The target is eukaryotic heat shock protein 70, possibly a single domain of it.

Target sequence: MATEKAPAIGIDLGTANSCVGVFRNGEVEIIANDQGNRTTPNYVGFTDTKILIGESAKNQVAMNPNNTIFDVKRLIGRRFTDDNVQSDMKHWPFTVINQGGKPMLQVDYMGEKRTMAPGEISSMVLTKLKESAESHIGQKINNAVITVPAYFNDAQRQATKDAGMTAGLNILGIINDPTAAALRGT

Starting nanobody (each chain numbered sequentially, with no antibody scheme): EVQLVESGGGVVQPGGSLRLSCAASGFTSPFFQMYWYRQAAGIERELIARISILGSAFYVDSVKGRFTISRDNSENTMYLQMNSLRAEDTGLYYCAKSQYSEGGYGYEQIWGQGTLVTVSS

Backbone model:
Amino acid sequence: MATEKAPAIGIDLGTANSCVGVFRNGEVEIIANDQGNRTTPNYVGFTDTKILIGESAKNQVAMNPNNTIFDVKRLIGRRFTDDNVQSDMKHWPFTVINQGGKPMLQVDYMGEKRTMAPGEISSMVLTKLKESAESHIGQKINNAVITVPAYFNDAQRQATKDAGMTAGLNILGIINDPTAAALRGT
Amino acid sequence: EVQLVESGGGVVQPGGSLRLSCAASGFTSPFFQMYWYRQAAGIERELIARISILGSAFYVDSVKGRFTISRDNSENTMYLQMNSLRAEDTGLYYCAKSQYSEGGYGYEQIWGQGTLVTVSS
């Protein structure tokens, strides 16, 4: 028997937190994560043994500050020399390096130093959100839209799409956050 | 250079089992999603299974309950245990890996060369 086509999901990939919803019956249902929360922290932690994503990463940031990554929305699609990147680096406990003109994250993972793009970190969060939706629905999820701030430029939008594809999603669109557009119009 | 090498293919009778391996080398990044595809003669490659870095596995209906995908992140190796093999499972089996490209310049997909599985009747 052929399975019915899985519904698409919508992801709000925020700076501090993200959420995922499923499009069913003409409506969006927000999906609670495995902790019962409707939002998931945009935190990824790297330890000697594993990668932590979301609440588990945030919960150990005080004990693992140099290897717990957050705020990657402020880096994705930007140049290392971007004034905002340079300013933000002064406040982060994790290491950001210049690699080919792009801000790259450097952590200790499984006893070795590793370098990753901001989009790779975002992809890990997107994977967790996808898997939360799959668990909730009981079906494989393929199709997604991701919301971004209206001010995101083409490079930031493309990097976000690439992160989604890396997470195994078919990105139907990168769309504007309606709240940002409404605020600009008032 | 990132390389994927499949192994474990061979000839097996219907109802038999095979275990495929996919070894990845040349990585610096710990994050990747991995896939098994197969290609029968005259047909385009089809996805049969995928597994995330978190260990979550998904299968197409034609292999559910017969095939099991797994991964060992410490060895950068993925496996496909294939049980109750049928003639229609004959084909070239490829592993693939999807990642952010080196240097953070976007998405890329890396393919192995394939390993042949023949289920003879």
């Amino acid at each position: 028997m052929a399975t019915e086509k899985a519904p698409a999901i919508g992801i709000d990939l925020g700076t501090a937190n993200s959420c995922v919803g499923v499009f069913r019956n003409g409506e969006v249902e927000i999906i609670a994560n495995d902790q019962g929360n409707r939002t998931t922290p945009n935190y990824v932690g790297f330890t000697d043994t594993k990668i932590l994503i979301g609440e588990s990463a945030k919960n150990q940031v005080a004990m693992n500050p140099n290897n717990t990554i957050f705020d990657v929305k402020r880096l994705i699609g930007r140049r290392f020399t971007d004034d905002n990147v340079q300013s933000d680096m002064k406040h982060w406990p994790f290491t950001v390096i210049n690699q080919g003109g792009k801000p790259m994250l450097q952590v200790d993972y499984m006893g070795e130093k590793r370098t990753m793009a901001p989009g790779e970190i975002s992809s890990m969060v997107l994977t967790k959100l996808k898997e939360s939706a799959e668990s909730h629905i009981g079906q494989k999820i393929n199709n997604a839209v991701i919301t971004v701030p209206a001010y995101f430029n083409d490079a930031q939008r493309q990097a976000t799409k690439d992160a989604g594809m890396t997470a195994g999603l078919n990105i139907l669109g990168i769309i504007n956050d309606p709240t940002a557009a409404a605020l600009r119009g008032t | 250079e990132v390389q994927l090498v499949e192994s474990g293919g061979g000839v097996v009778q219907p109802g038999g089992s095979l275990r495929l391996s996919c070894a990845a080398s040349g990585f610096t990044s710990p994050f990747f999603q991995m896939y098994w595809y197969r290609q029968a003669a005259g047909i385009e490659r089809e996805l049969i299974a995928r597994i995330s870095i978190l260990g979550s596995a998904f299968y197409v209906d034609s292999v559910k309950g017969r095939f099991t995908i797994s991964r060992d992140n410490s060895e950068n190796t993925m496996y496909l245990q294939m049980n109750s093999l049928r003639a229609e499972d004959t084909g070239l089996y490829y592993c693939a890996k999807s990642q952010y490209s080196e240097g953070g310049y976007g998405y890329e997909q890396i393919w192995g060369q394939g390993t042949l599985v023949t289920v003879s009747s």

None of these binders was made or tested; all structures and binding effects are computed predictions.

Q: What does Y100F, in the binder's CDR3 loop, do to the starting design?

A: It is predicted to weaken binding, so Tyr100 stays. Tyrosine lies against target Ala117, Gly119, Glu120, Asp162 and Ala163 and hydrogen-bonds to the backbone of Ala159. Phenylalanine, lacking the hydroxyl, loses that bond and the Ala117 contact while reaching Thr166. Contacts in the binder's CDR1 also shift, so the missing bond need not be the cause.

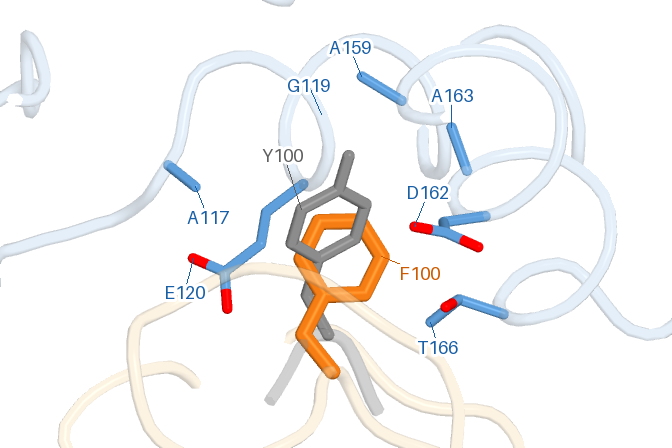
Y100F near target Glu120, Ala159 and Asp162, with the old side chain gray, the new one orange and target residues blue. In every panel, a dashed line is a polar contact in that particular model; the text counts only contacts that most of the models share.

Q: How does Y100I fare at the same position?

A: Predicted affinity is about unchanged, and the working design keeps tyrosine. Isoleucine touches only target Gly119, Glu120 and Asp162. It too lacks the bond to Ala159, which suggests that neither this bond nor an aromatic ring is essential.

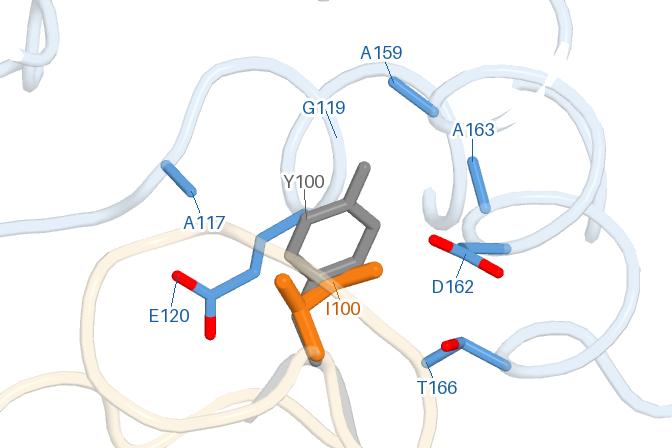
Y100I with target Gly119, Glu120, Ala159 and Asp162.

Q: What follows from T28V in the binder's CDR1?

A: This substitution is expected to hurt and is dropped. Valine replaces threonine's hydroxyl with a methyl group, but both residues only graze target Arg114, so the contacts do not explain the loss.

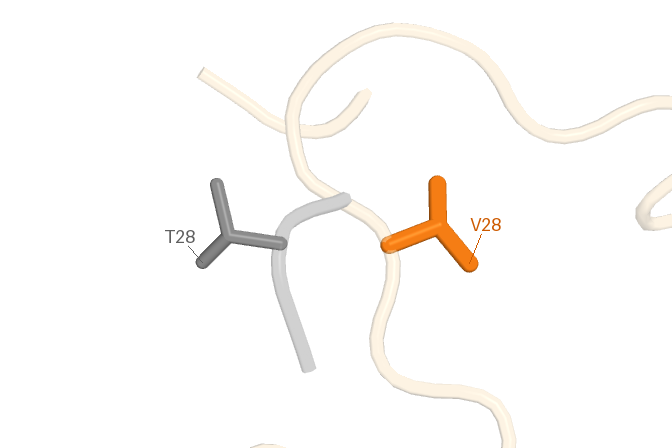
T28V, with the old binder overlaid on the new pose and no target residue near enough to draw.

Q: What is the effect of F58W in the binder's CDR2?

A: The design is predicted to bind about as well as before, and Phe58 stays. Phenylalanine rests against target Glu134 and Lys140, whereas the larger tryptophan keeps only Lys140. A new contact between binder Ile53 and target Met124 may offset the difference.

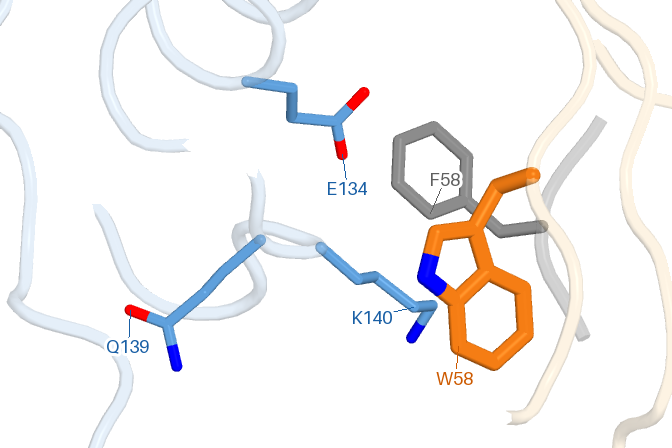
F58W beside target Glu134, Gln139 and Lys140.

Q: What happens with P30I/Y100I, in the binder's CDR1 and CDR3?

A: The pair is predicted to stabilize the complex, and both substitutions enter the working design. Binder Ile30 keeps proline's contacts with target Ile51, Tyr109 and Met116 and adds Met124, while Ile100 meets only Glu120 and Asp162. Elsewhere, binder Gln33, Arg50 and Ile53 gain contacts, and Ser29 loses its hydrogen bond to target Glu120. Since Y100I alone was neutral, a better fit of Ile30 to this hydrophobic patch is the likely cause, though P30I is not tried alone.

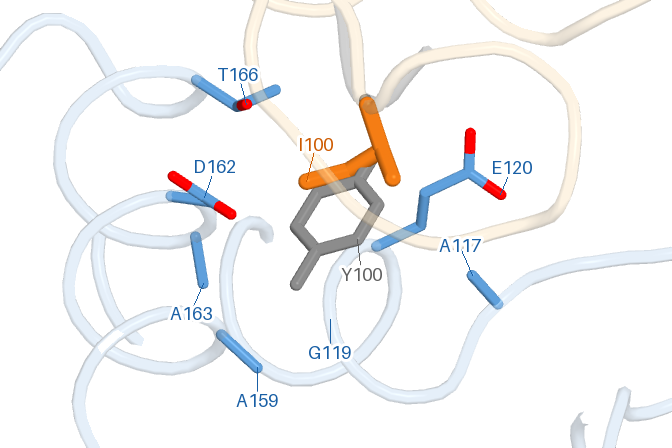
Y100I with target Ala117, Glu120, Asp162 and Thr166.

Q: How does the working design respond to Q99T in CDR3?

A: It is predicted to bind more weakly, so Gln99 remains. Either side chain just brushes target Thr166. Binder Gln33 and Ser98 gain hydrogen bonds to the target backbone, but Ile30 loses target Tyr109 and Ile100 trades Asp162 for Thr166. The cost may therefore be indirect.

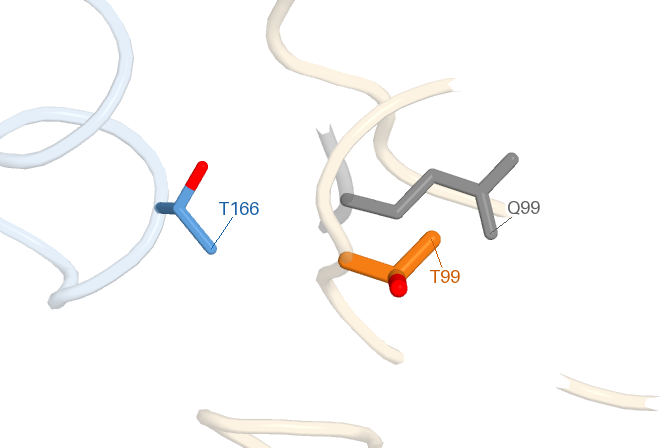
Q99T next to target Thr166.

Q: What about R50W/I100V, in the binder's CDR2 and CDR3?

A: Together they are expected to reduce affinity sharply, and neither is kept. Binder Arg50 had hydrogen-bonded to target Asn142, and Ile100 had touched Glu120 and Asp162. The new design cannot be placed reliably on the target, so there are no contacts to compare, and neither substitution can be singled out.

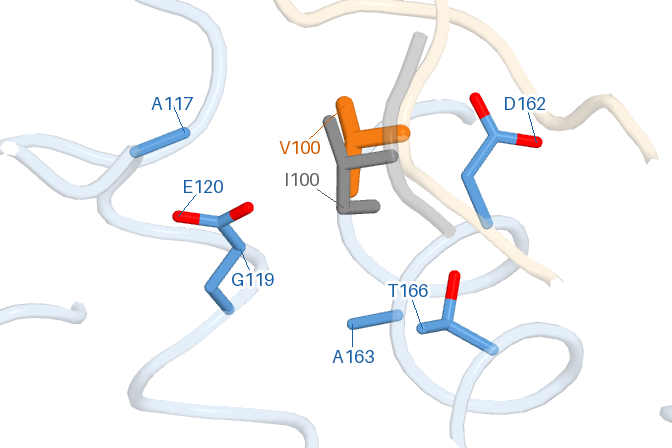
I100V with target Glu120, Asp162 and their neighbors.

Q: What comes of T28E/L54R, in the binder's CDR1 and CDR2?

A: Much weaker binding is predicted, and the pair is discarded. Binder Glu28 forms a salt bridge with target Arg114 and touches Tyr109, but lies near Glu112. Binder Arg54 likewise pairs with target Glu131 but approaches Lys128, and it loses leucine's contact with target Ile53. Binder Ile30 also leaves target Ile51 and Met116. Repulsion between like charges and lost hydrophobic packing plausibly outweigh the salt bridges, although each substitution's share is unknown.

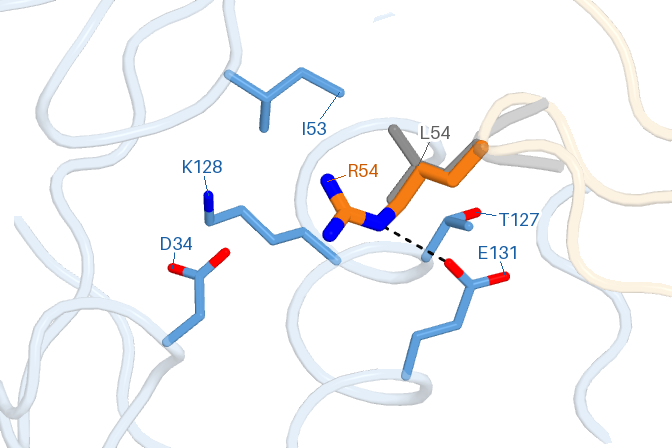
L54R among target Ile53, Thr127, Lys128 and Glu131.

Q: What does Q99F do in the binder's CDR3?

A: It is predicted to destabilize the complex and is not adopted. The ring, like glutamine, scarcely reaches target Thr166. Meanwhile binder Ile30 loses target Ile51 and Tyr109, and binder Arg50 gives up its bond to Asn142 and nears the like-charged Lys140. Both replacements of Gln99 separate Ile30 from Tyr109, hinting that this contact matters.

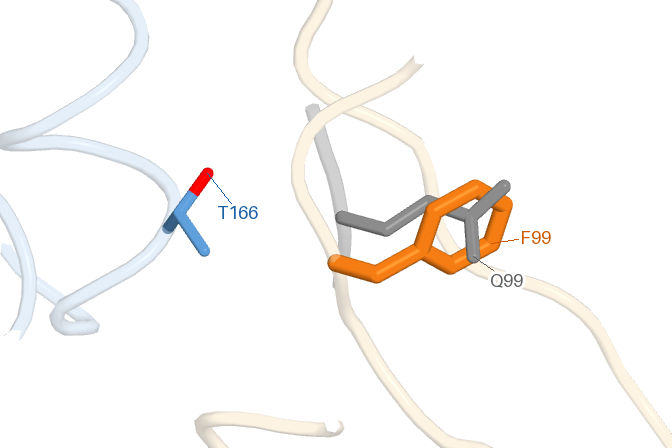
Q99F next to target Thr166.

Q: How does S56N/G104T, in the binder's CDR2 and CDR3, turn out?

A: The combination is expected to hurt, leaving the working design as it is. Binder Asn56 gains a hydrogen bond to target Glu131 but lacks serine's bond to Lys140. Gly104 had skimmed target Met104 and Ala117, whereas threonine finds no lasting partner. Binder Ile53 loses target Thr127, and the backbone bond from binder Gly106 to target Asp162 disappears. The loop may need glycine's flexibility, but the two effects cannot be separated.

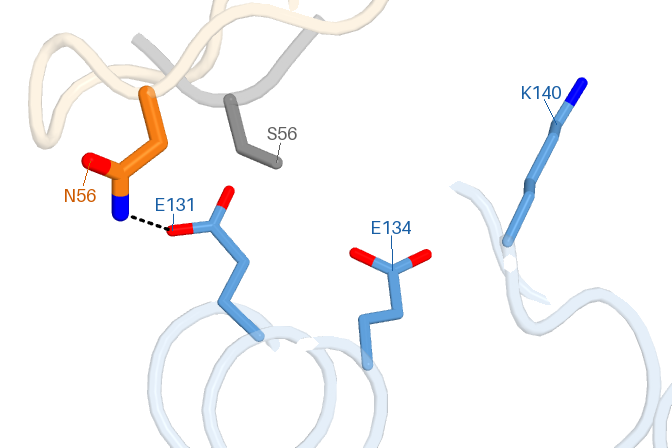
S56N with target Glu131, Glu134 and Lys140.

Q: What is the result of F58D in the binder's CDR2?

A: Aspartate is expected to enhance affinity and joins the working design. It lies against target Lys140, as phenylalanine did, so the contacts alone do not explain the gain. A small acidic group may suit the positive lysine better than a phenylalanine or tryptophan ring, although no salt bridge is seen.

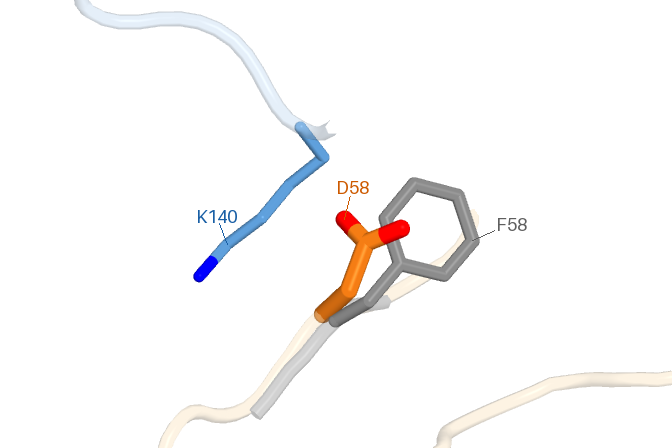
F58D beside target Lys140.

Q: What does Q33V change in the binder's CDR1?

A: The design is predicted to bind more weakly, and Gln33 is retained. Glutamine touches target Gly168, while the shorter valine meets Ala167 instead. Binder Arg50 also comes close to target Lys130, and that repulsion may contribute.

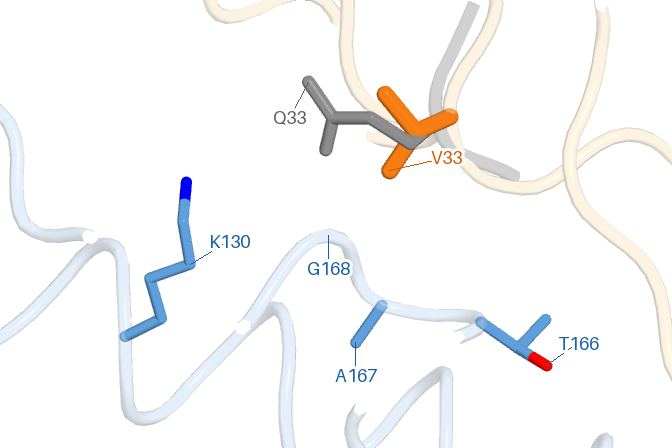
Q33V with target Lys130, Ala167 and Gly168.

Q: And F32S, one position earlier in the binder?

A: This design is predicted to bind more tightly and becomes the working design. Phe32 had nestled against target Glu120, Ser123, Met124 and Thr166, whereas serine makes no persistent contact, and binder Ile30, Gln33 and Ile53 each lose some packing. In exchange, binder Thr28 hydrogen-bonds to the backbone of target Thr115, and the Ser29 backbone bonds to target Arg114. Removing the ring probably lets CDR1 settle along this target strand.

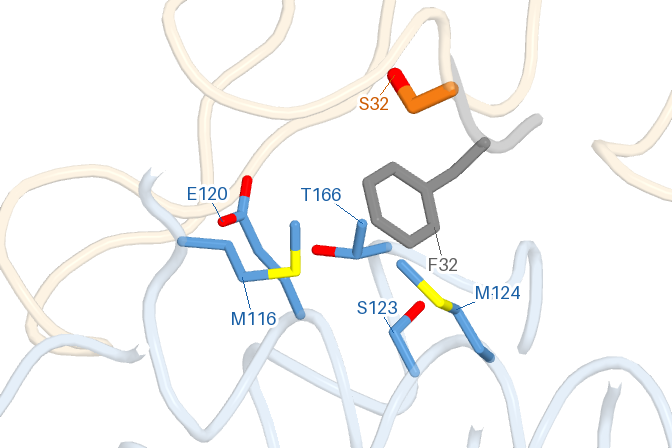
F32S among target Glu120, Ser123, Met124 and Thr166.

Q: How does I53V/L54I, in the binder's CDR2, compare?

A: It is expected to reduce affinity and is set aside. Binder Ile53 had pressed against target Met124, which the shorter valine hardly reaches. Binder Ile54 keeps target Ile53 and Glu131 but loses leucine's contacts with Thr127 and Lys128. Binder Thr28 and Arg50 each lose a bond to the target backbone too. Length and branching seem to matter along this helix, though either substitution could be responsible.

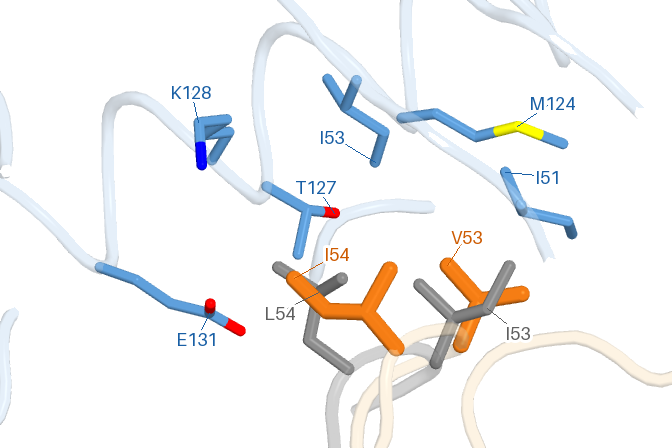
I53V/L54I with target Ile53, Met124, Thr127, Lys128 and Glu131.

Q: What does S56R do in the binder's CDR2?

A: Little change in affinity is predicted, so Ser56 stays. Arginine keeps the contact with target Glu131 and adds a salt bridge to Glu134 and a hydrogen bond to Ser135. The cost of desolvating and ordering a long, charged side chain may cancel those gains.

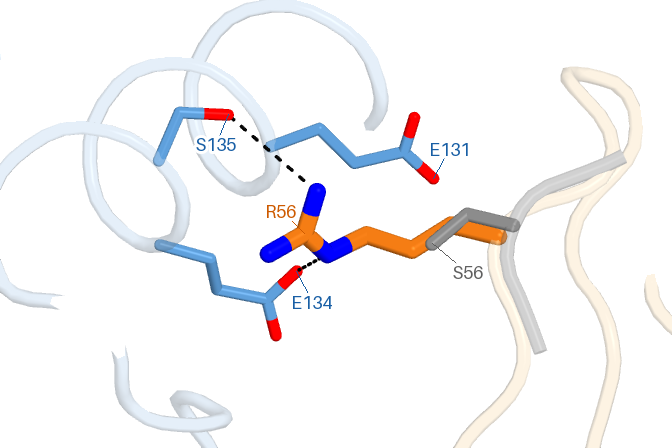
S56R with target Glu131, Glu134 and Ser135.

The best design carries P30I/F32S/F58D/Y100I. Its interface is modelled with confidence, and it is predicted to bind far more tightly than the starting nanobody.

Final sequence: EVQLVESGGGVVQPGGSLRLSCAASGFTSIFSQMYWYRQAAGIERELIARISILGSADYVDSVKGRFTISRDNSENTMYLQMNSLRAEDTGLYYCAKSQISEGGYGYEQIWGQGTLVTVSS

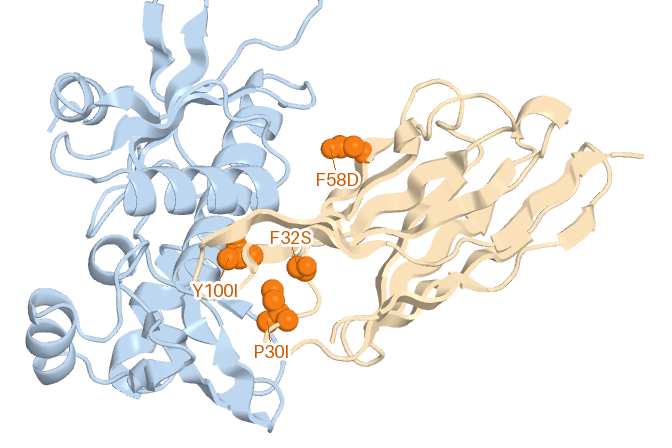
The whole final complex, with the target pale blue, the binder pale orange and side chains that differ from the start as orange spheres.

In CDR1, the predictions favor a hydrophobic Ile30 against target Ile51, Tyr109 and Met124. They also favor a small residue at 32, with Thr28 and Ser29 hydrogen-bonding to the target strand at Arg114 and Thr115. In CDR2, they favor binder Ile53 and Leu54 along the target helix from Met124 to Glu131, where Ser52 bonds to Glu131, and a small acidic residue at 58 beside target Lys140. In CDR3, position 100 accepts tyrosine or isoleucine, while Tyr105 meets target Lys102, the Gly106 backbone bonds to Asp162, and Tyr107 covers Asp162, Met165 and Thr166.

The predictions disfavor T28V, Q33V, Y100F and both replacements of Gln99, as well as the pairs I53V/L54I, S56N/G104T and especially R50W/I100V and T28E/L54R. Added salt bridges bring no predicted gain here, and new charges that sit near like charges or displace hydrophobic packing appear best avoided.